Biochemist: This site on a germin-like protein from flowering plants mixes greasy helical side chains and aromatic rings with polar and charged groups. How does a binder cover the former without stranding the latter away from water?

The target is: MAGNMSNNQGSAVSAVNVAHIPGLNTLGISLARVDYAPYGQNPPHIHPRASEILTMLEGSLYVGFVTSNPENKLFSKVLNKGDVFVFPQGLIHFQFNTGDKEAIAIAALSSKNPGVITIANAVFGSTPSISDDILAKAFQVDKKIVDHVQAQF

The starting 94-residue minibinder is: DDSDGPVLQTVPSLLRNKKGLGQVLAFIVMAMVGHAVKVRVRAGDKEVEFSFNPLKQSKEQMAETFKKLVDTIKSFLDRGMEVLVEVEVYELKN

Structure prediction before any mutation:
């Protein structure tokens, strides 16, 4: 079943319907189809409990992950149909559709409960909010800028 | 200065409504850490550019520009337009 492109970032994640594969859940693997509208994305996020492997079915996708301190190195690539990319557990990563057509991928994760932390939601959209003074210092911006961002969550 | 080309140019982010605005704004703020940033906003035939350079602008000047950026995007969205937002990131050089 194709995912709906209606989310606010232009992507939709659908569990792959593998009905009557009773052993799948005990193997600690999950599988999803991801559909990306033109210019759609999964914004920077983390899977705390899983690594992810992604393969392209249609279109092109710009993907990457960033390593931990002190290197903070970006590993990125434009994937085309048939290309594969790995996102290591716990690292910030993203996927952006760079094209004007739909992109479709299959993602497998090394946990049936991988978790998701979307970086912007965690930093700016928590409840209760992280103090705008703390964030203004962290990002070296006026706290009015932080207030504008927080207001959108 | 920004005499060298960008160190990062994002793919455009497409906004059809205000629900995605927070993610885009958060990315811009995070990109501004230690960098100069240009943001290009396109809607229909219109294009507006906003620049953030902490070596050339005060924090107050950048906050005013950021407010104009937010207001511009919201105005286009309120008119029912789709909005493309592209971010270019530049090294700070003295």
């Amino acid at each position: 079943m194709a995912g709906n492109m209606s989310n606010n970032q232009g992507s939709a994640v659908s569990a792959v319907n593998v009905a009557h594969i009773p052993g799948l859940n005990t193997l600690g693997i999950s599988l999803a189809r991801v559909d990306y509208a033109p210019y759609g994305q999964n914004p920077p996020h983390i899977h705390p409990r899983a690594s992810e492997i992604l393969t392209m079915l249609e279109g092109s996708l710009y993907v990457g992950f960033v390593t931990s301190n002190p290197e903070n190195k970006l590993f990125s690539k434009v994937l085309n149909k048939g290309d594969v990319f790995v996102f290591p557990q716990g690292l910030i990563h993203f996927q952006f559709n760079t094209g004007d057509k739909e992109a479709i991928a299959i993602a497998a994760l090394s946990s049936k409960n991988p978790g998701v932390i979307t970086i912007a939601n965690a930093v700016f959209g928590s409840t209760p909010s992280i103090s705008d003074d703390i964030l203004a210092k962290a990002f070296q911006v006026d706290k009015k800028i932080v207030d504008h961002v927080q207001a959108q969550f | 200065d920004d005499s060298d080309g960008p160190v990062l140019q994002t793919v455009p982010s497409l906004l059809r409504n205000k629900k995605g605005l927070g993610q885009v704004l958060a990315f811009i703020v995070m990109a501004m850490v230690g960098h100069a940033v240009k943001v290009r906003v396109r809607a229909g035939d219109k294009e507006v550019e906003f620049s953030f350079n902490p070596l050339k602008q005060s924090k107050e000047q950048m906050a005013e520009t950021f407010k104009k950026l937010v207001d511009t995007i919201k105005s286009f969205l309120d008119r029912g337009m789709e909005v493309l937002v592209e971010v270019e990131v530049y090294e700070l050089k003295n």

Structural biologist: It lays two helices against the target's helical patch, while its strands meet the target's Tyr39 and Phe96. All the structures and binding effects here come from computation, not measurement.

Biochemist: In the binder's first helix, Leu25 rests on the target's Val149 and Gln152. Does leucine 25 to serine strengthen predicted binding?

Structural biologist: No, predicted binding weakens, and no reliable pose emerges. Serine is probably too small and polar to cover Val149.

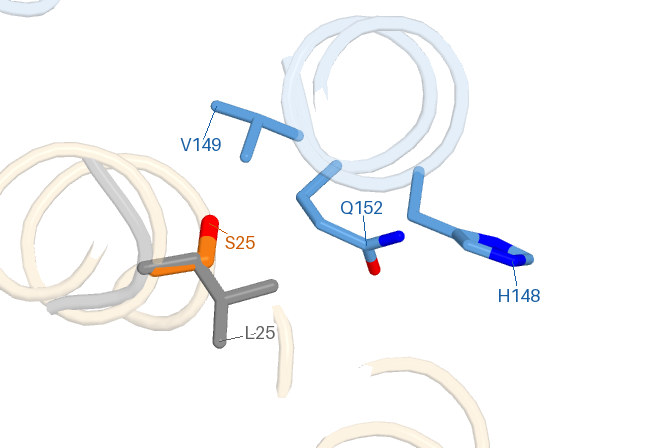
Leucine 25 to serine near the target's His148, Val149 and Gln152, with the old side chain gray, the new one orange and target residues blue. Each close-up shows one of several predicted models, with close polar atoms joined by dashes; only those that persist from model to model count as bonds in the text.

Biochemist: Phe66, in the binder's second helix, lies against the target's Ile145, His148 and Val149. Would phenylalanine 66 to valine hurt?

Structural biologist: Yes, predicted binding suffers badly, with no trustworthy placement. Valine is hydrophobic, but likely too short to span that surface, and it suits helices poorly.

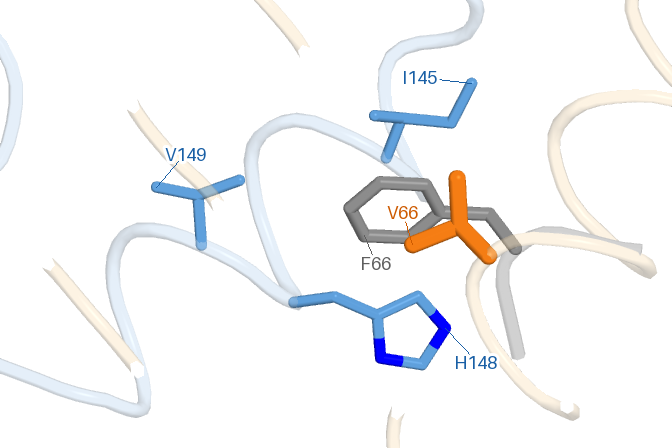
Phenylalanine 66 to valine, with the target's Ile145, His148 and Val149.

Biochemist: How does serine 13 to lysine, together with lysine 19 to aspartate, fare? Ser13, on the binder's first strand, grazes the target's Tyr39 and Gln41; Lys19, in the first helix, meets the target's Asn8.

Structural biologist: It fares worse in the prediction, and the pose is uncertain. Lysine might crowd the strand contact, or aspartate might fall short of Asn8; the two effects can't be separated.

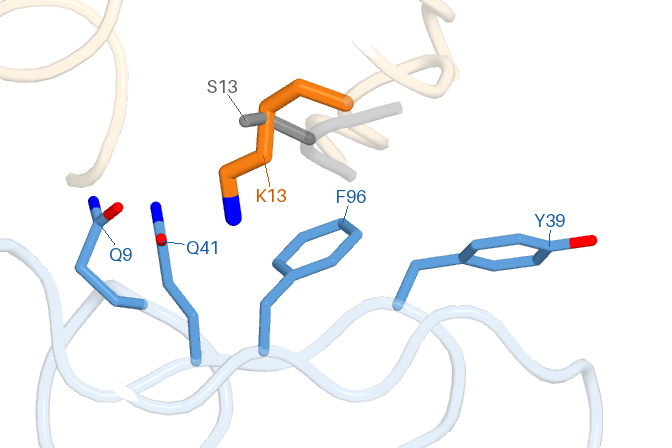
Serine 13 to lysine, with the target's Gln9, Tyr39, Gln41 and Phe96.

Biochemist: Does serine 13 to threonine plus phenylalanine 66 to glutamate beat the running best? Again, the old residues skim the target's Tyr39 and Gln41 and cover its Ile145, His148 and Val149, respectively.

Structural biologist: Yes, stronger binding is predicted, and both changes carry forward. Thr13 makes the same faint contacts. Glu66 loses Val149 but still lies on Ile145 and His148, hydrogen-bonding to the histidine, while the binder's Val11 leaves the target's Thr98. Threonine may stabilize the strand, and glutamate has more reach than valine, but this round can't assign credit.

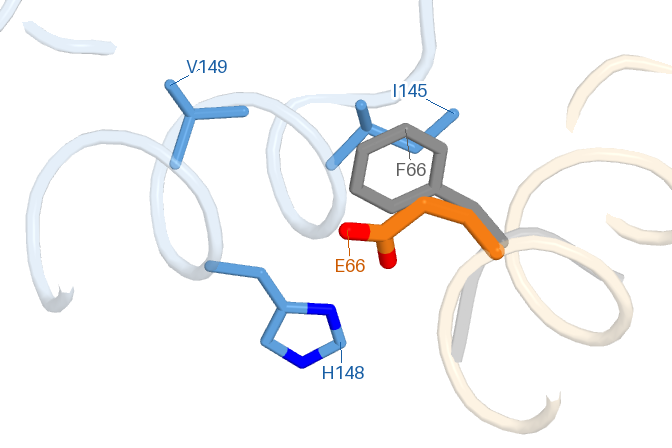
Phenylalanine 66 to glutamate, with the target's Ile145, His148 and Val149.

Biochemist: Met62, in the binder's second helix, only brushes the target's Ile145. Is methionine 62 to leucine harmful?

Structural biologist: Yes, expected binding drops sharply, and no convincing pose remains. So light a contact doesn't explain that; perhaps leucine's branched shape fits poorly where methionine can bend.

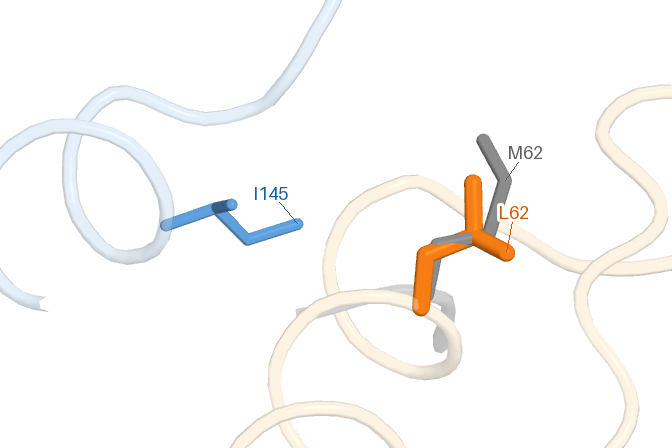
Methionine 62 to leucine, beside the target's Ile145.

Biochemist: Leu84, on the binder's fourth strand, sits against the target's Tyr39. How does leucine 84 to aspartate compare?

Structural biologist: It is predicted to be far worse, without a dependable pose. Aspartate likely gives up hydrophobic contact with the ring and is costly to shield from water.

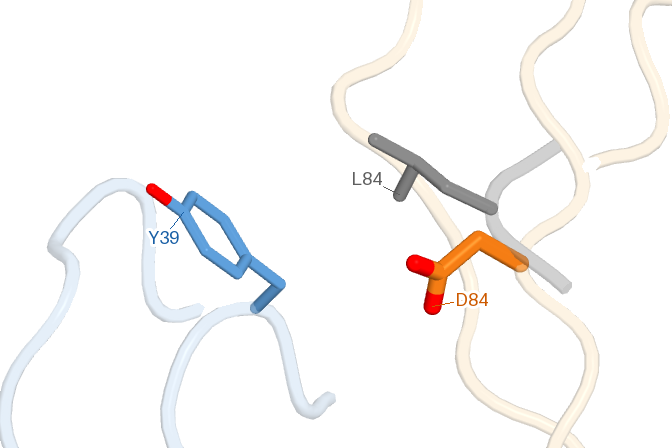
Leucine 84 to aspartate, beside the target's Tyr39.

Biochemist: Val29, in the binder's first helix, nestles among the target's Phe124, Phe139 and Val141. Does valine 29 to isoleucine improve things?

Structural biologist: No, modelled binding weakens. Isoleucine keeps both phenylalanines and trades Val141 for Ile145 and Val149. It touches more residues, but its extra carbon may unsettle a snug fit.

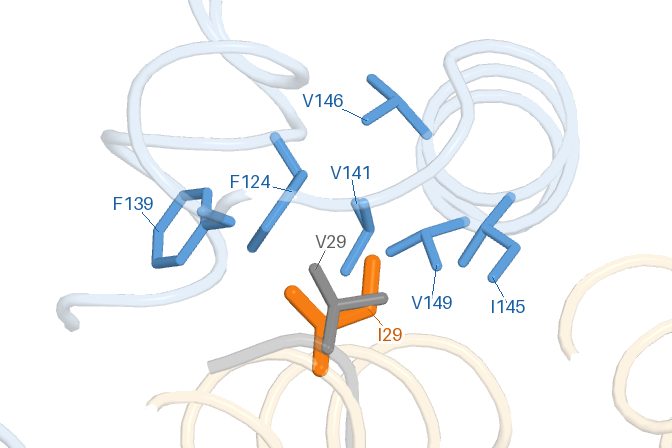
Valine 29 to isoleucine, among the target's Phe124, Phe139, Val141, Ile145 and Val149.

Biochemist: Before I order methionine 30 to arginine with glutamate 60 to asparagine, does that pair hurt? Met30, in the binder's first helix, touches the target's Ile119 and Phe139; Glu60, in the second, has no consistent partner.

Structural biologist: Yes, predicted binding suffers greatly, and the placement becomes unreliable. A bulky cation may be unwelcome on that hydrophobic surface, or asparagine may weaken the helix. Either could be responsible.

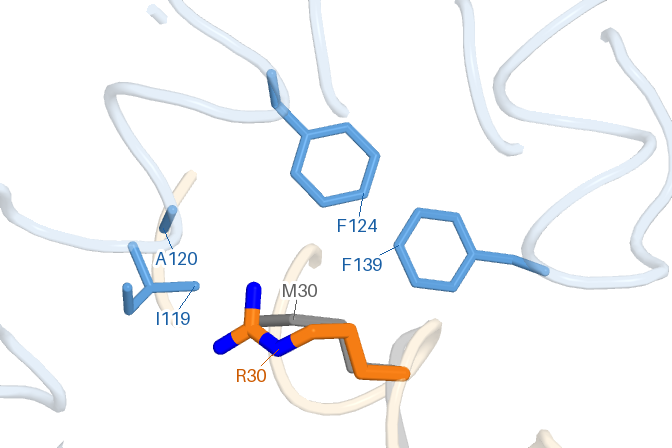
Methionine 30 to arginine, laid onto the earlier design's pose, with the target's Ile119, Ala120, Phe124 and Phe139.

Biochemist: Back at the binder's Leu84, against the target's Tyr39, how does leucine 84 to glycine fare?

Structural biologist: Far worse, by the prediction, with no settled pose. Glycine adds no charge, so the common problem with aspartate is probably the missing leucine. Both replacements may also destabilize the strand.

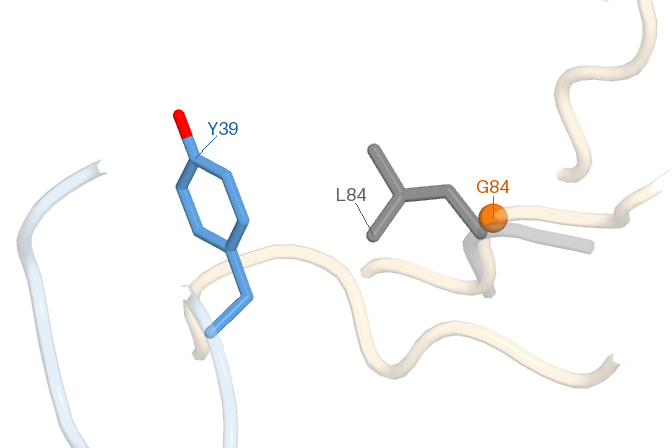
Leucine 84 to glycine, beside the target's Tyr39.

Biochemist: Does methionine 62 to glutamine, at the binder's glancing contact with the target's Ile145, give stronger binding?

Structural biologist: Yes, the prediction improves, and Gln62 joins the running best. It still only skims Ile145, so contacts don't explain the gain. Glutamine keeps a long, flexible stem, and its polar tip may suit the interface edge.

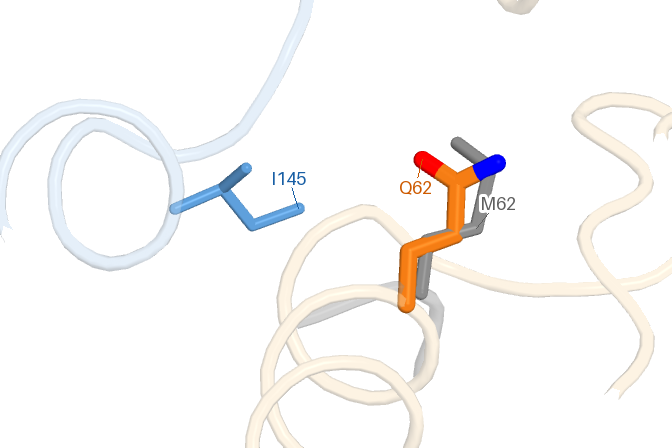
Methionine 62 to glutamine, beside the target's Ile145.

Biochemist: With the binder's Gln62 just grazing the target's Ile145, does glutamine 62 to asparagine cost anything?

Structural biologist: Yes, predicted binding falls, although the faint contact persists. Asparagine, like leucine, branches closer to the backbone than glutamine does, so this position may need a slender stem.

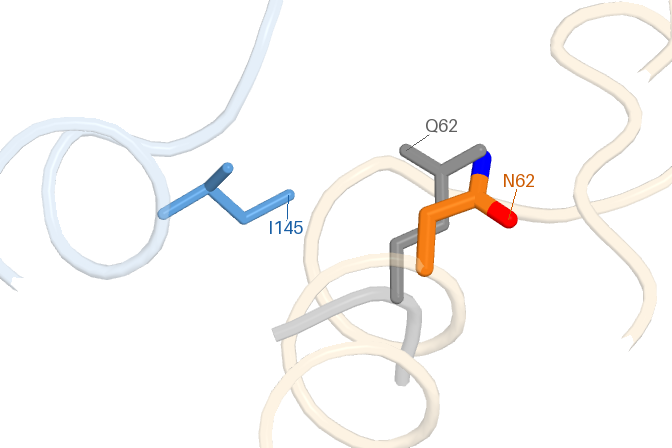
Glutamine 62 to asparagine, beside the target's Ile145.

Biochemist: Gly22, in the binder's first helix, lightly touches the target's Val149, Gln152 and Phe153. How does glycine 22 to methionine do?

Structural biologist: Much worse in the model, which finds no credible pose. The helix probably approaches too closely here to accommodate a long side chain.

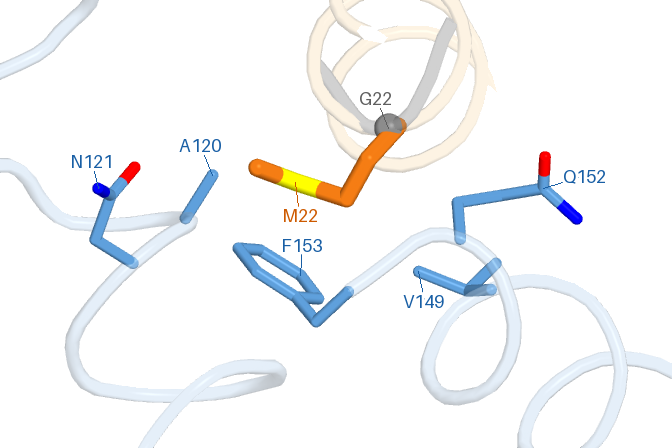
Glycine 22 to methionine, with the target's Ala120, Asn121, Val149, Gln152 and Phe153.

Biochemist: Does leucine 25 to alanine help, where the binder's leucine covers the target's Val149 and Gln152?

Structural biologist: No, computed binding weakens greatly, and the pose is uncertain. Alanine is nonpolar and favors helices, so this and the serine result suggest that leucine's bulk is what matters.

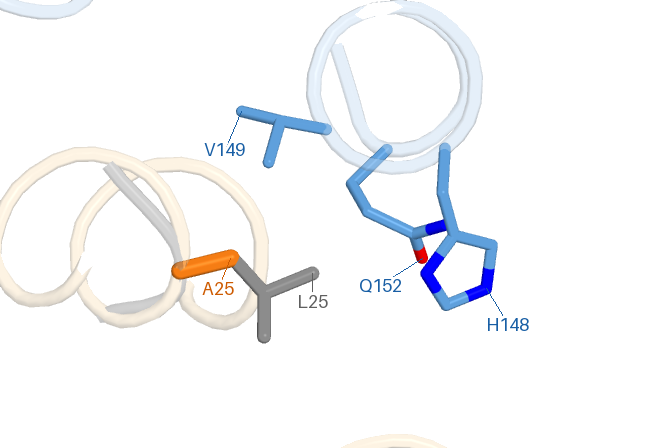
Leucine 25 to alanine, with the target's His148, Val149 and Gln152.

Biochemist: Next door, the binder's Ala26 fits against the target's Ala120 and Phe124. Does alanine 26 to valine do damage?

Structural biologist: Yes, a large loss is predicted, with no reliable placement. Two extra methyl groups likely push the helix away from the target.

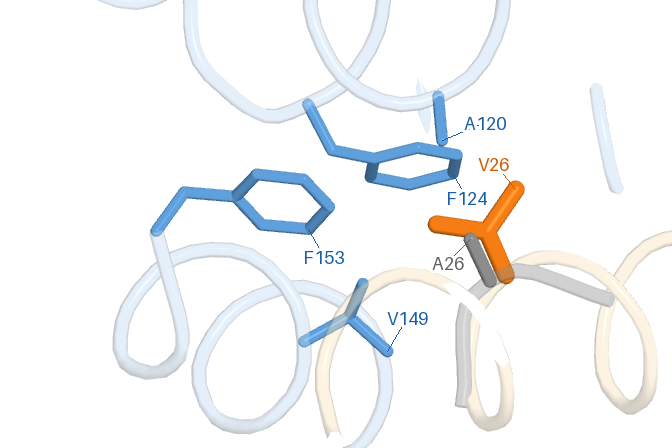
Alanine 26 to valine, with the target's Ala120, Phe124, Val149 and Phe153.

Biochemist: How about methionine 32 to isoleucine with glutamate 60 to lysine? Met32, in the binder's first helix, skims the target's Val141 and Ile145, and Glu60 now grazes the target's Asp142.

Structural biologist: The pair is predicted to fare far worse. Ile32 settles on Val141, Lys60 only brushes Asp142, and the binder's Gln9 picks up the target's Tyr62. Those contacts don't explain the loss, and neither change can be singled out, even though lysine near aspartate looks attractive.

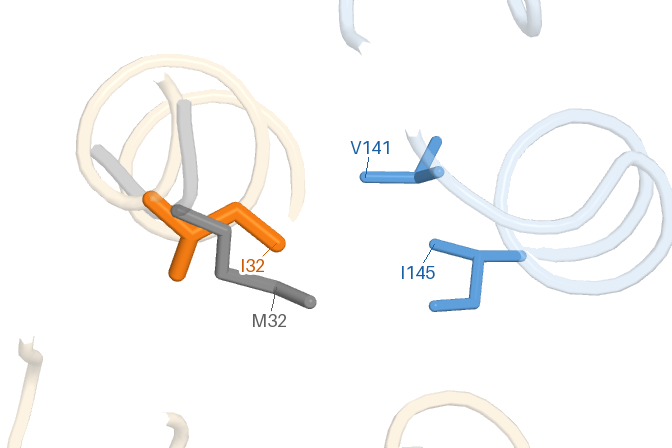
Methionine 32 to isoleucine, with the target's Val141 and Ile145.

Biochemist: In the running best, the binder's Met30 rests on the target's Phe139. Does methionine 30 to asparagine strengthen binding?

Structural biologist: No; predicted binding roughly matches the running best, which keeps methionine. Asn30 makes only slight contact with Phe139, and the binder's Val29 loses the target's Phe124. Methionine's packing seems dispensable, so its loss alone probably doesn't explain the arginine round.

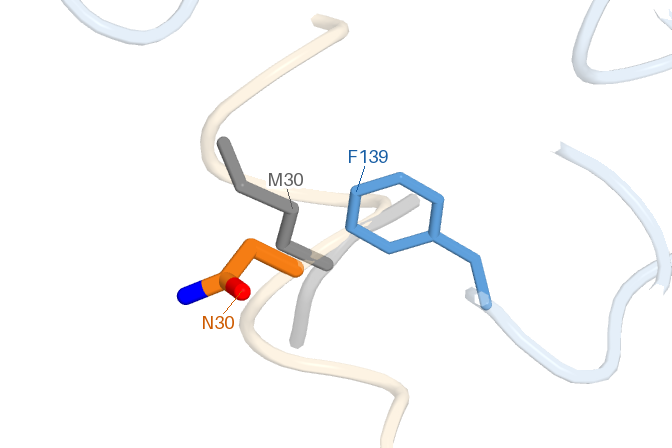
Methionine 30 to asparagine, beside the target's Phe139.

Biochemist: Would valine 29 to phenylalanine hurt, with the binder's valine sitting among the target's Phe124, Phe139 and Val141?

Structural biologist: Yes, expected binding suffers severely, and no convincing pose appears. Isoleucine is worse and phenylalanine far worse, which suggests limited room despite the aromatic neighbors.

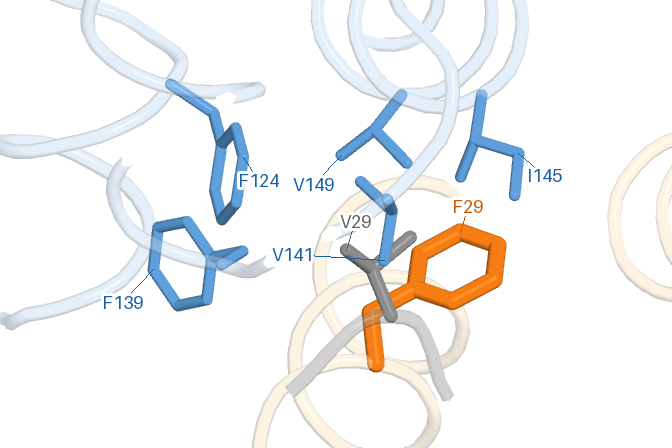
Valine 29 to phenylalanine, among the target's Phe124, Phe139, Val141, Ile145 and Val149.

Biochemist: The binder's Glu66 lies on the target's Ile145 and His148, with a hydrogen bond to the latter. How does glutamate 66 to phenylalanine compare?

Structural biologist: It fares better in the prediction and is kept. The ring gives up the hydrogen bond but covers Ile145, His148 and Val149, while the binder's Val29 loses the target's Phe124. Broad hydrophobic coverage apparently outweighs that bond. This hints that Thr13 drove the earlier paired gain, though it is never tested alone and Gln62 has since arrived.

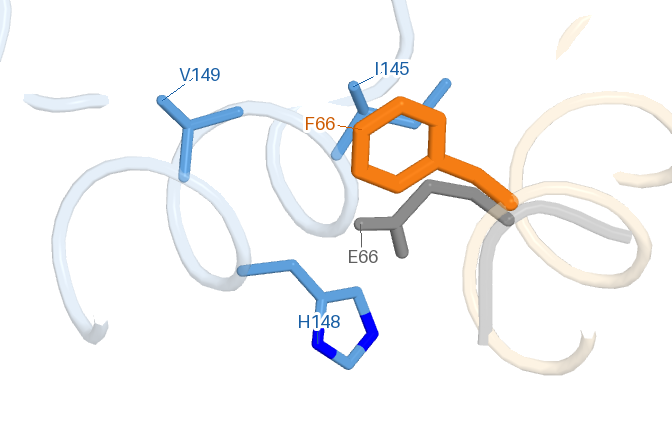
Glutamate 66 to phenylalanine, with the target's Ile145, His148 and Val149.

Biochemist: Which design is best overall?

Structural biologist: That one, with the sequence: DDSDGPVLQTVPTLLRNKKGLGQVLAFIVMAMVGHAVKVRVRAGDKEVEFSFNPLKQSKEQQAETFKKLVDTIKSFLDRGMEVLVEVEVYELKN

It differs from the start only by serine 13 to threonine and methionine 62 to glutamine, yet its predicted binding is far better and its interface is modelled with confidence.

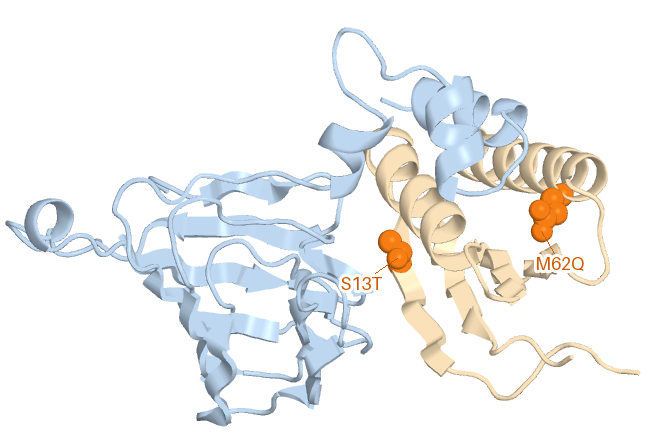
The whole final complex, with the target pale blue, the binder pale orange and side chains that differ from the start as orange spheres.

Biochemist: So what does this target want from a binder?

Structural biologist: The predictions favor hydrophobic side chains sized to their places. The binder's Leu25 covers the target's Val149 and Gln152, Phe66 spans its Ile145, His148 and Val149, and Leu84 meets its Tyr39. Between them, the first helix does best with small residues: Gly22, Ala26 against the target's Ala120 and Phe124, and Val29 against its Phe139. The binder's Gln23 hydrogen-bonds to the target's Asn121, though no round tests its value.

At the binder's edges, the predictions favor glutamine at 62 and, less certainly, threonine at 13, while 30 tolerates asparagine. They argue against shrinking 25, 66 or 84, enlarging 22, 26 or 29, and putting leucine or asparagine at 62.